The target was the manganese transport regulator from Actinomycetes, possibly just one domain of it.

Target sequence: MESPAADDYLKTVYAHTEWQPAPITPSQLAAKLGIAPSSVTEMVKKLAAAGLVSHVPYGAVRLTEDGEQRALGIVRRHRLIETWLVREFGYAWDEVHDEAEVLEHTISDRLLEGIDARLGRPRFDPHGDAIPDAFGRVERVPFVLLADADAGHTGRVLRVDDRDPELLRTLESAGLVIGGEVVVIPGGLRIDGAAVALPEGATDVVWLSA

Starting minibinder: MAFTKEELEAILAVLDFLQAQVDAIEQEVEEHGRDSEDGRAARRLLRRIRRLRRKLYAFVYRRRARFQ

Backbone model:
């Protein structure tokens, strides 16, 4: 089963557990994809029949080994394109997600490999998400969600969820950068010695080194 | 490291795809009316795709001249 819709499901299932352990539900899939729950139920059934996902009735959707291998390829395409657009075309990290979505189903494998080589085979994208290599290998780093970090925790910003462009712009304006060192304080972060209050929702979308 | 002629030609195929998207979205704007909610959403998307297409075109144009 090869289709852009199927690819979007597999990518979404994969990404859901990259930075937190709970498997995705059909309702979360519907919300993340912006589609009707009946469409999700129908597609999950098709993906399960194709051996790409497993689904416990009324519960979680998980990738099979084959599903994960396919998802890694799709994720690689998306993240390489984002990195390319940021580095070569001057896109900001808050505006690049949707442009990558437009291109990821159209860029040939030959062009993607050229992009990877041109970029120096990057291992992380502009948001800190790992870029799978051509063999599906992914670099993993110990992390903690900001919401779960204790005051006084010192670490580097590893990753920011890229689903909310306004939140990304706000975080960038506050001085938060991937790789930057921060200290967790009550109500916010200390960045470069300055206390910074965080916008609502930020603690659920920022990951720090453990 | 420079993109090859074949890689630049692959970007030309992407430009064709983006032009088809522009054409489809322009039709949506006409069907919904440019000032409707759906028409305004379509116009925002159209601006983004045109920008992307413009950037890719410039990228290819500057580099393709080396092969002529």
């Amino acid at each position: 089963m090869e289709s852009p819709a199927a690819d979007d499901y597999l990518k979404t299932v994969y990404a859901h557990t990259e930075w937190q352990p709970a498997p995705i539900t059909p309702s979360q899939l519907a919300a993340k994809l912006g589609i009707a729950p009946s469409s999700v139920t129908e597609m999950v059934k098709k993906l399960a029949a194709a051996g790409l996902v497993s689904h416990v009735p009324y519960g979680a959707v998980r990738l099979t080994e084959d599903g994960e291998q396919r998802a890694l390829g799709i994720v690689r395409r998306h993240r390489l394109i984002e990195t390319w657009l940021v580095r070569e075309f001057g896109y900001a990290w808050d505006e690049v997600h949707d442009e990558a979505e437009v291109l990821e189903h159209t860029i040939s494998d030959r062009l993607l490999e050229g992009i990877d080589a041109r970029l120096g085979r990057p291992r992380f994208d502009p948001h800190g998400d790992a870029i799978p290599d051509a063999f599906g290998r992914v670099e993993r780093v110990p992390f903690v969600l900001l919401a779960d970090a204790d005051a006084g925790h010192t670490g580097r910003v590893l990753r920011v969820d890229d689903r909310d462009p306004e939140l990304l712009r706000t975080l960038e304006s506050a001085g938060l950068v991937i790789g930057g060192e921060v200290v967790v304080i009550p109500g916010g972060l200390r960045i470069d010695g300055a206390a910074v209050a965080l916008p609502e929702g930020a603690t659920d979308v920022v990951w720090l080194s453990a | 490291m420079a993109f090859t002629k074949e890689e630049l030609e692959a970007i030309l195929a992407v430009l064709d795809f983006l032009q088809a998207q522009v054409d489809a979205i322009e039709q949506e704007v006409e069907e919904h009316g440019r000032d409707s909610e759906d028409g305004r959403a379509a116009r925002r998307l159209l601006r983004r795709i045109r920008r992307l297409r413009r950037k890719l075109y410039a990228f290819v144009y500057r580099r393709r001249a080396r092969f002529q």

All the structures and outcomes here came from computational prediction, and none was measured in an experiment.

The first step was A10E, in the binder's first helix, and it gave a better predicted binder. Ala10 had simply rested against the target's Leu111. Glu10 stayed in contact with that leucine and also formed a salt bridge with the target's Arg110 and hydrogen bonds to Ser108 and the backbone of Leu111. A carboxylate is well suited to a spot where a positive charge and hydrogen-bond donors lie together, and these new polar contacts probably explain the gain. This design became the running best.

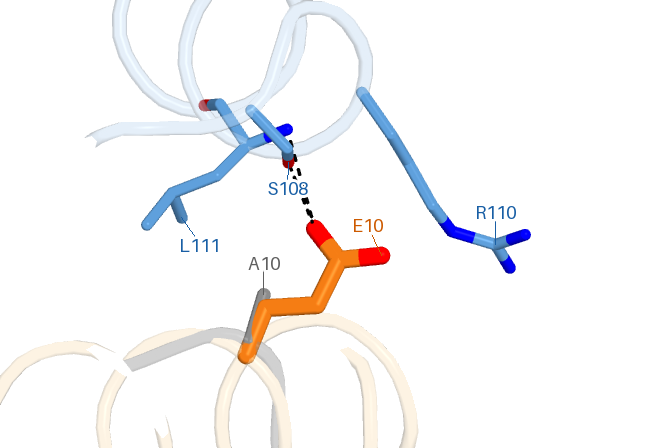
A10E beside the target's Ser108, Arg110 and Leu111, with the old side chain in gray, the new one in orange and target residues in blue. Each close-up shows one of several predicted models, with close polar atoms joined by dashes; some don't hold up in repeat predictions, and the text doesn't count them.

Next came I49L, in the second helix, which was predicted to be neutral. Ile49 had leaned on the target's Val102, and Leu49 did the same. The two side chains are equally large and similarly hydrophobic, and this contact seemed indifferent to where the branch fell. The running best kept its isoleucine.

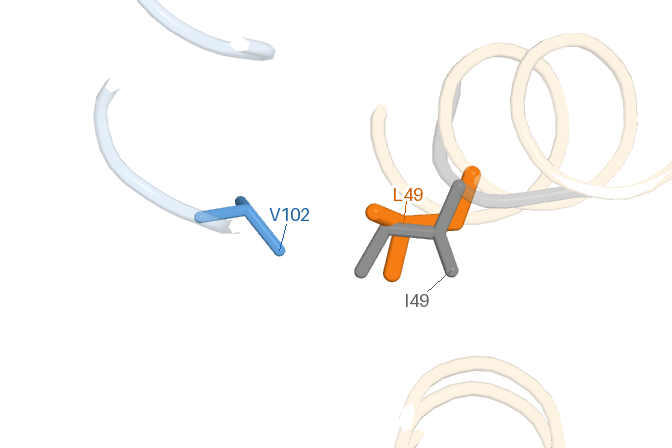
I49L with the target's Val102.

With E6Y and L52V together, predicted affinity fell. In the first helix, Glu6 had lain against the target's Arg110, and Tyr6 kept that contact while adding a hydrogen bond. In the second helix, Leu52 had reached the target's Tyr91, Glu99 and Leu103, whereas the shorter Val52 reached only Leu103. Elsewhere, the binder's Val14 picked up the target's Thr106, but Leu18 came away from Leu103, and Arg48 lost its salt bridge to Glu99 and its hydrogen bond to the backbone of Glu95. Underfilling at position 52 is the likelier cause, although the paired mutations could not be judged separately. Neither was kept.

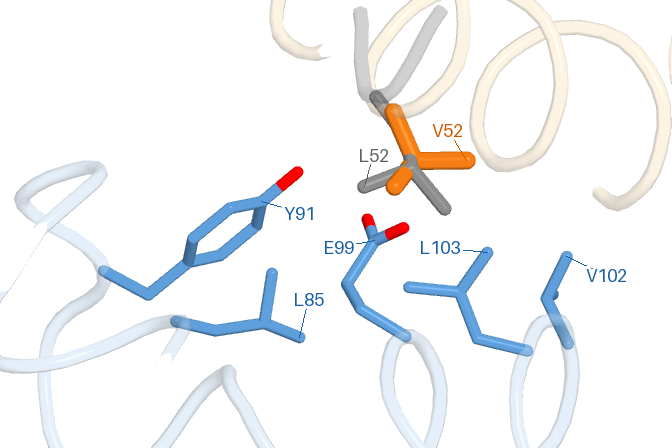
L52V among the target's Leu85, Tyr91, Glu99, Val102 and Leu103.

The step combining K55R and L56Y, neighbors in the second helix, produced a far poorer predicted binder. Lys55 had lain along the target's Phe89 and Tyr91 and donated a hydrogen bond to the Phe89 backbone, while Leu56 had sat against Trp84 and Phe89. The variant could not be placed on the target with confidence, so there were no new contacts to interpret. Arginine preserves the charge of lysine, which makes tyrosine the more suspect change: it brings a rigid ring and a hydroxyl to a hydrophobic site that leucine had fitted. That was only an inference, and both mutations were dropped.

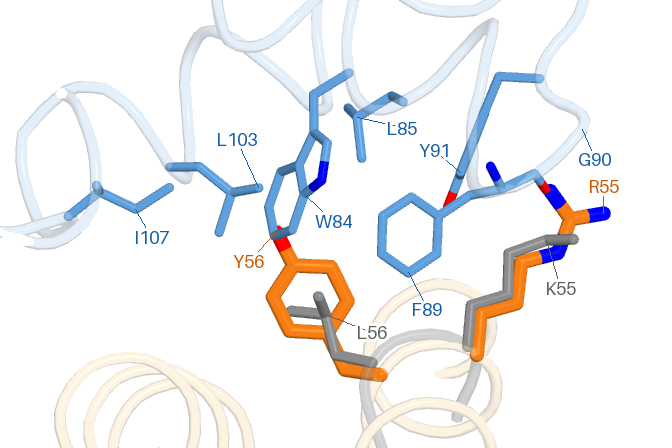
K55R and L56Y, laid onto the earlier design's pose, near the target's Trp84, Leu85, Phe89 and Tyr91.

Pairing F3E with L56Y was also predicted to be strongly deleterious. Phe3, in the binder's N-terminal loop, had covered a patch made by the target's Trp84, Leu111, Ile115 and Arg118. Glutamate might in principle pair with the arginine, but it is a poor partner for the hydrophobic remainder. With Leu56 also replaced at its site against Trp84 and Phe89, no reliable pose emerged. L56Y had now appeared in two large losses, though never alone, so the cost of F3E itself remained unknown. The running best was unchanged.

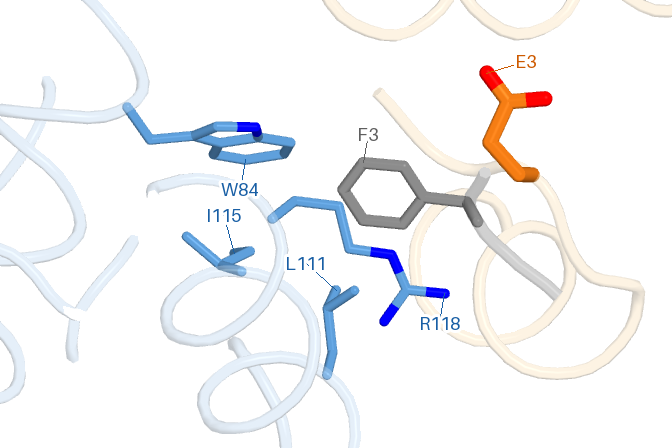
F3E, laid onto the earlier design's pose, with the target's Trp84, Leu111, Ile115 and Arg118.

I11L and R48N, made together, were predicted to be harmless. In the first helix, Leu11 took over the contacts of Ile11 with the target's Trp84 and Leu111. The change in the second helix was larger. Arg48 had formed salt bridges with the target's Asp98 and Glu99 and a hydrogen bond to the backbone of Glu95, and Asn48 only grazed Glu99. Meanwhile the binder's Arg51 gained a salt bridge to Glu99, and Leu56 lost touch with Trp84. Arg51 may have compensated, or the charge pairs of Arg48 may have been worth less than they looked, as is common when water competes for them. The pair was not carried forward.

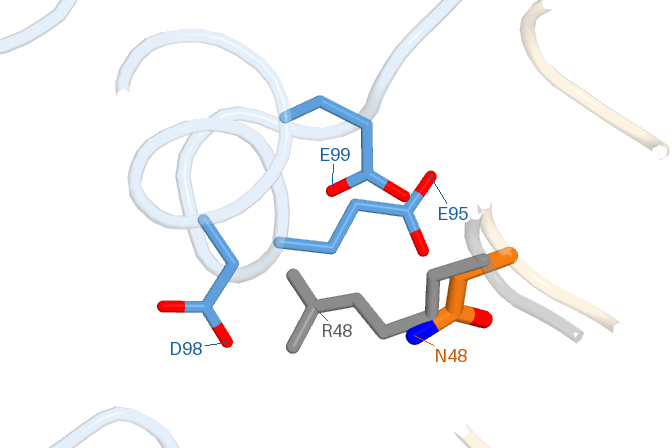
R48N facing the target's Glu95, Asp98 and Glu99.

F3I on its own made predicted affinity fall steeply. The contacts of Phe3 with the target's Trp84, Leu111, Ile115 and Arg118 gave way to a model in which the binder had no dependable position. Because this was a single mutation, it showed that hydrophobicity alone was not enough here. Isoleucine is shorter and branches close to the backbone, and it probably could not supply the reach or the flat face of an aromatic ring. Phe3 stayed.

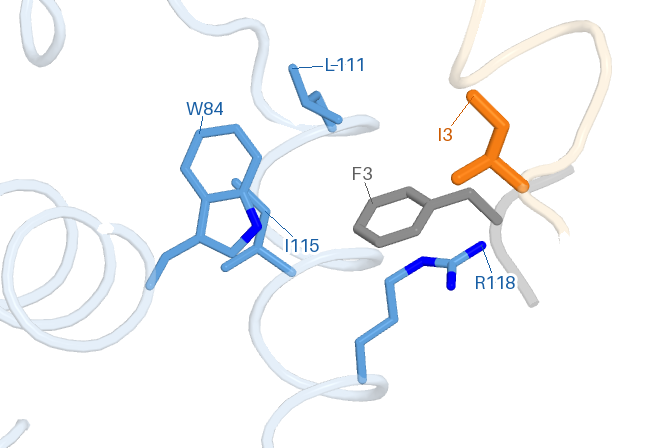
F3I with the target's Trp84, Leu111, Ile115 and Arg118.

The combination of L18F and L52Y was predicted to destabilize the complex severely. Leu18 in the first helix and Leu52 in the second had converged on the target's Leu103, with Leu52 also touching Tyr91 and Glu99. In the variant the binder adopted a different pose, and neither Phe18 nor Tyr52 held a consistent contact with the target. The aromatic rings may have been too bulky for a space that suited leucines, though either one could have been responsible. Both were discarded.

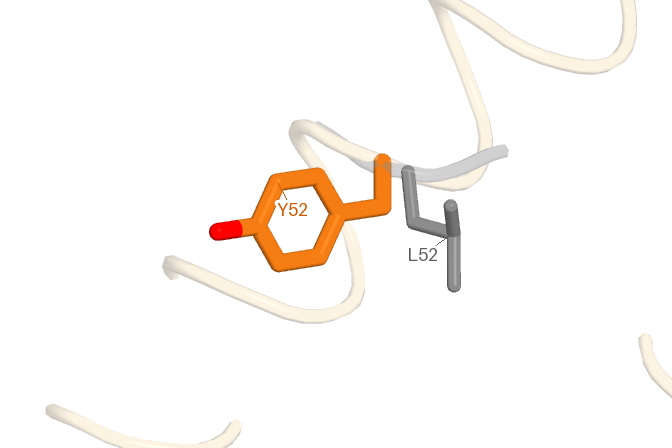
L52Y, with the old binder laid onto the new pose and no target residue near enough to be drawn.

A2K with E10I likewise yielded a much poorer predicted binder, one whose placement was uncertain. Ala2, in the N-terminal loop, had hydrogen-bonded through its backbone to the target's Arg118, and a lysine there would bring a like charge close to that arginine. Isoleucine at position 10 could make neither the salt bridge to the target's Arg110 nor the side-chain hydrogen bonds around Ser108. Losing those cannot obviously explain so large a drop, since the starting design had managed with alanine, so the branched side chain or the new lysine may have added a penalty. The running best retained Ala2 and Glu10.

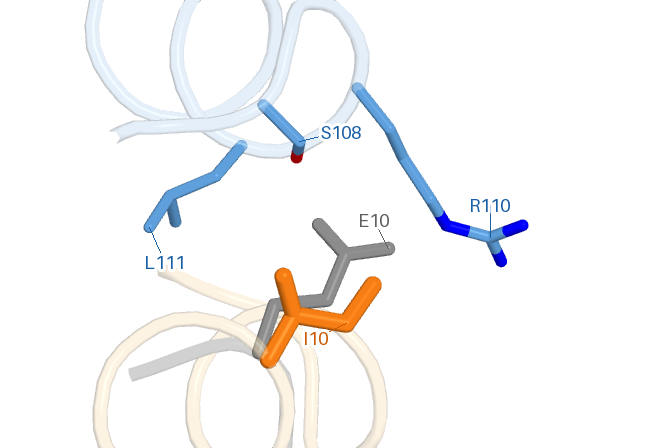
E10I, laid onto the earlier design's pose, with the target's Ser108, Arg110 and Leu111.

The single mutation R48Y was predicted to be very harmful. The contacts of Arg48 with the target's Glu95, Asp98 and Glu99 were replaced by no trustworthy arrangement at all. Loss of the positive charge was an unlikely explanation, because the variant carrying asparagine had been tolerated. More plausibly, the broad, stiff ring could not be accommodated against this stretch of the target, where a flexible or smaller side chain could. It was not adopted.

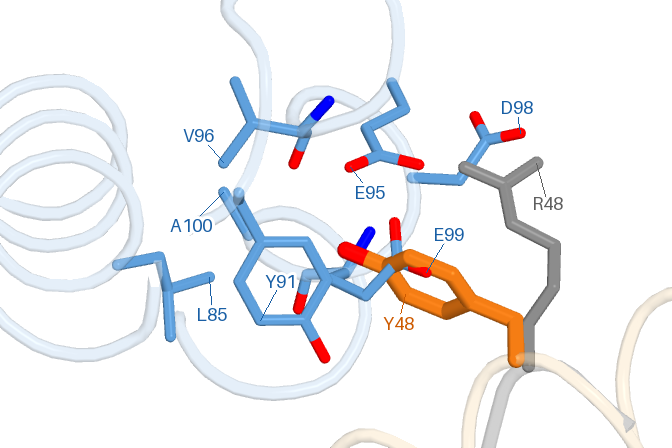
R48Y, laid onto the earlier design's pose, near the target's Tyr91, Glu95, Asp98 and Glu99.

E7D and A13Q, both in the first helix, left predicted affinity about where it was. Glu7 had formed a salt bridge with the target's Arg118, and the shorter Asp7 paired with Arg110 instead and touched Leu111. Position 13 had no lasting target contact as either alanine or glutamine. Elsewhere, the binder's Phe3 gained the target's Gly114, Ala2 lost its hydrogen bond to Arg118, Phe59 left Trp84, and Arg63 came near the like-charged Arg118. Trading one arginine partner for another apparently made little net difference, and the running best stood.

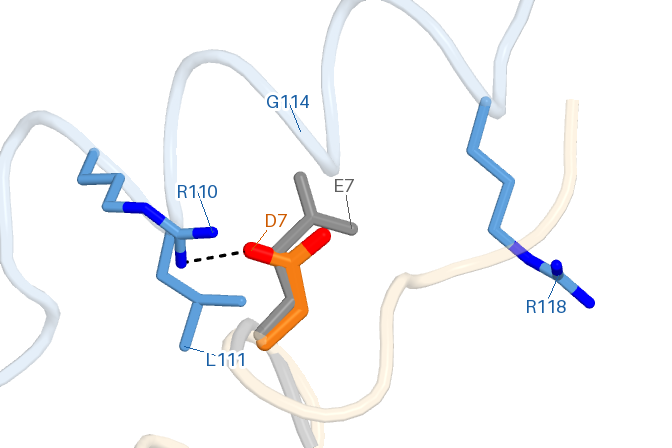
E7D with the target's Arg110, Leu111, Gly114 and Arg118.

M1S and F3Y, in the N-terminal loop, were together predicted to be beneficial. Met1 had rested on the target's Arg118, which Ser1 hardly reached. Tyr3 stayed against Arg118 and gave up the hydrophobic packing of Phe3 on Trp84, Leu111 and Ile115, but it formed hydrogen bonds to the target's Trp84 and Glu88. The binder's Phe59 also lost contact with Trp84. Tyrosine keeps the ring that isoleucine lacked and adds a hydroxyl able to both donate and accept hydrogen bonds. That is an attractive explanation, although a contribution from Ser1 could not be excluded. Both mutations entered the running best.

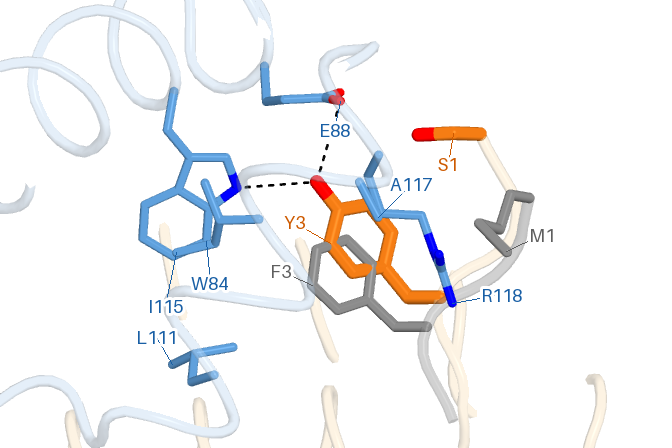
F3Y and M1S with the target's Trp84, Glu88, Leu111, Ile115 and Arg118.

On this background, R51K was predicted to be neutral. Arg51, in the second helix, had lain against the target's Tyr91 and formed a salt bridge with Glu95. Lys51 preserved the salt bridge but not the contact with the ring, which suggested that this packing contributed little. Arginine was retained.

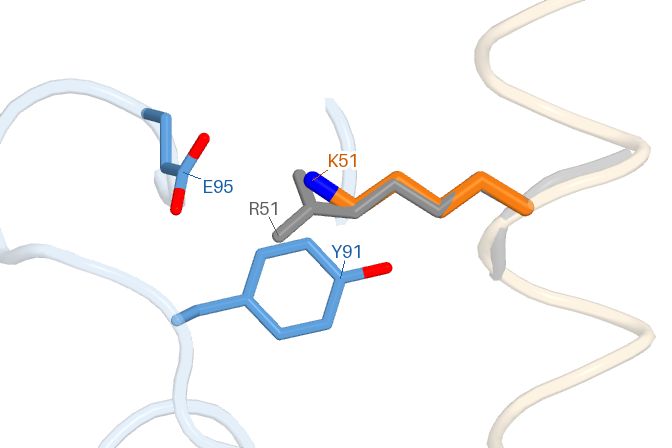
R51K with the target's Tyr91 and Glu95.

Predicted affinity also held steady with K55L. Leu55 still touched the target's Tyr91 but lost both the packing on Phe89 and the hydrogen bond that Lys55 had made to its backbone. Either those contacts were modest, or a more hydrophobic partner for Tyr91 offset them. The positive charge was evidently dispensable in the model, but the running best kept Lys55.

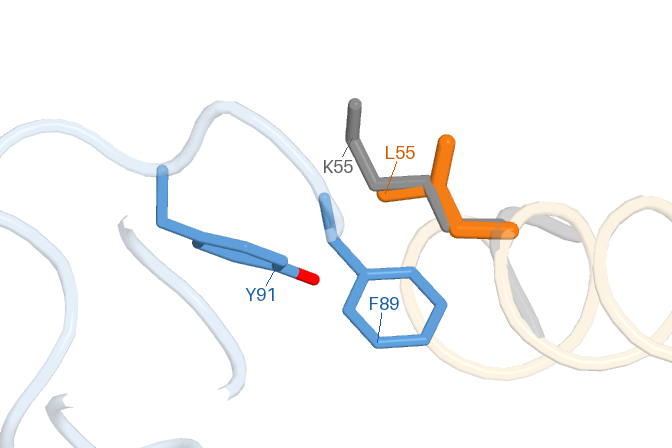
K55L with the target's Phe89 and Tyr91.

Introducing R51H and L52Q together was predicted to be highly deleterious. Arg51 had engaged the target's Tyr91 and Glu95, and Leu52 had nestled among Tyr91, Glu99 and Leu103, but the variant found no credible pose. Histidine is shorter than arginine and mostly uncharged, so it would probably weaken the pairing with Glu95. Glutamine puts a polar amide into a largely hydrophobic site, which seemed the more serious problem, though the two effects were not separated. Neither mutation was kept.

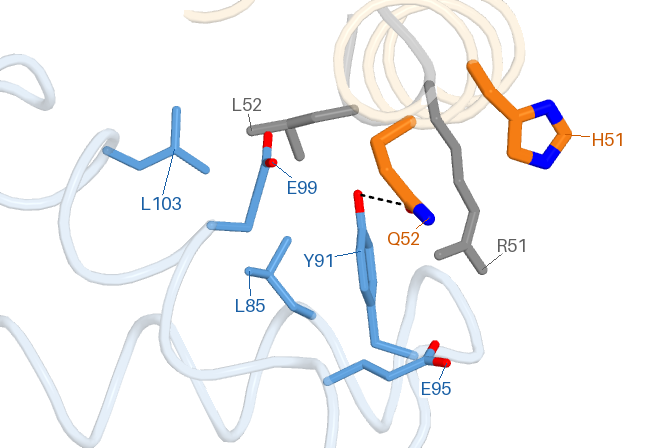
L52Q and R51H with the target's Leu85, Tyr91, Glu95, Glu99 and Leu103.

R51L alone was predicted to be harmless. Leu51 made no salt bridge with the target's Glu95 and only brushed Tyr91, so nearly everything Arg51 had done at the interface could be removed without evident cost. This strengthened the suspicion that L52Q had driven the preceding loss, without ruling out a problem specific to histidine. The running best did not change.

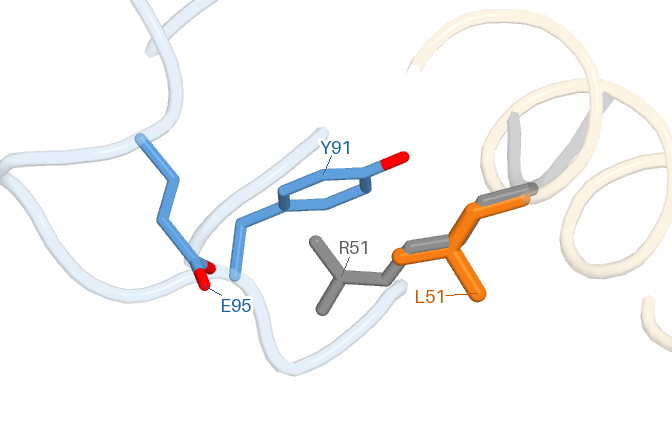
R51L with the target's Tyr91 and Glu95.

The step joining F17M to K55L gave neither a better nor a poorer predicted binder. In the first helix, Met17 lay on the target's Thr106 as Phe17 had, and Leu55 again kept Tyr91 while letting go of Phe89. The binder's Val14 gained a contact with Ile107, and Leu52 lost one with Glu99. Since K55L had made little difference alone, position 17 appeared not to need an aromatic ring to cover the threonine. These mutations were left behind.

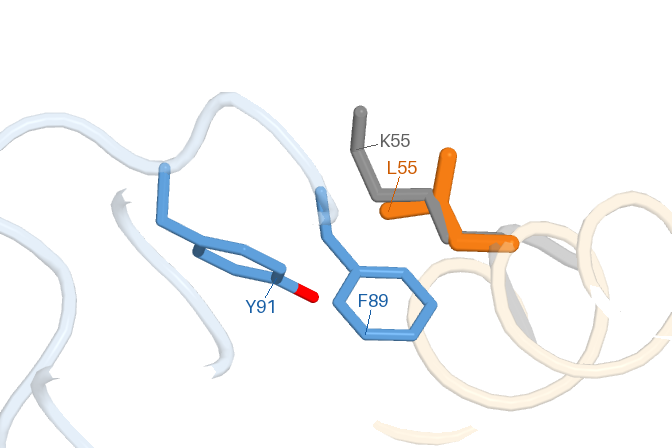
K55L, from the variant also carrying F17M, with the target's Phe89 and Tyr91.

With I11M and R48I, predicted affinity rose. Met11 occupied the same site as Ile11, against the target's Trp84 and Leu111. Ile48 gave up the salt bridges and hydrogen bond of Arg48 and simply packed against Asp98 and Glu99. The binder's Leu52 gained contacts with the target's Leu85 and Val102, while Leu56 lost Trp84. A compact side chain at 48, a more flexible one at 11, or both may have let the second helix settle more snugly around Leu52. Neither mutation was tested alone, so the credit belonged to the pair, which joined the running best.

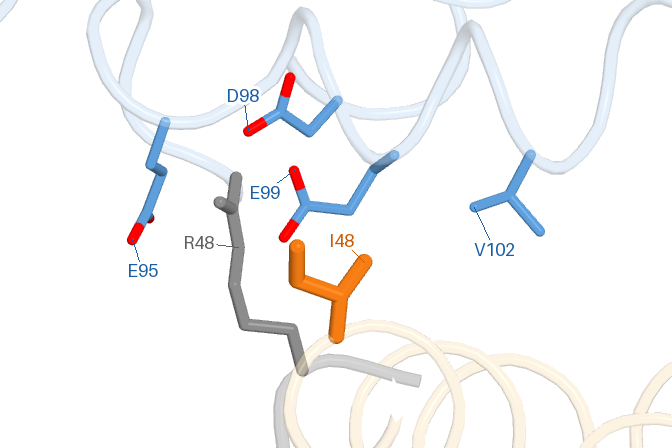
R48I with the target's Glu95, Asp98, Glu99 and Val102.

That design was the best of the run. It carried M1S, F3Y, A10E, I11M and R48I, had a confidently modelled interface, and was a far better predicted binder than the starting design.

Final sequence: SAYTKEELEEMLAVLDFLQAQVDAIEQEVEEHGRDSEDGRAARRLLRIIRRLRRKLYAFVYRRRARFQ

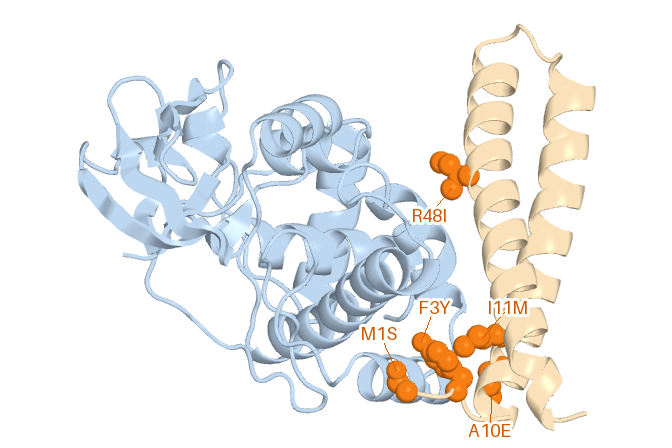
The whole final complex, with the target in pale blue, the binder in pale orange and the side chains that differ from the start as orange spheres.

Taken together, the predictions favored a well-fitted hydrophobic center with specific polar contacts at its edge. At the binder's position 3 they favored an aromatic ring, with tyrosine in the best design reaching the target's Trp84 and Glu88, and at position 10 a glutamate facing Ser108 and Arg110. Position 11 suited a medium-sized hydrophobic side chain against Trp84 and Leu111, methionine in the best design. Leucine looked the safest choice at 52, among the target's Leu85, Tyr91, Val102 and Leu103, and at 56, against Phe89. Every variant that replaced either leucine was predicted to bind worse, though each carried a second mutation.

The predictions did not require positive charge at binder positions 48, 51 or 55, despite the acidic target residues nearby, and the best design had isoleucine at 48. Positions 17 and 49 accepted the hydrophobic alternatives tried. The clearest things to avoid were isoleucine at 3 and tyrosine at 48. On the less direct evidence of paired mutations, the predictions also disfavored tyrosine at 56, a smaller, bulkier or polar side chain at 52, and the combination of lysine at 2 with isoleucine at 10.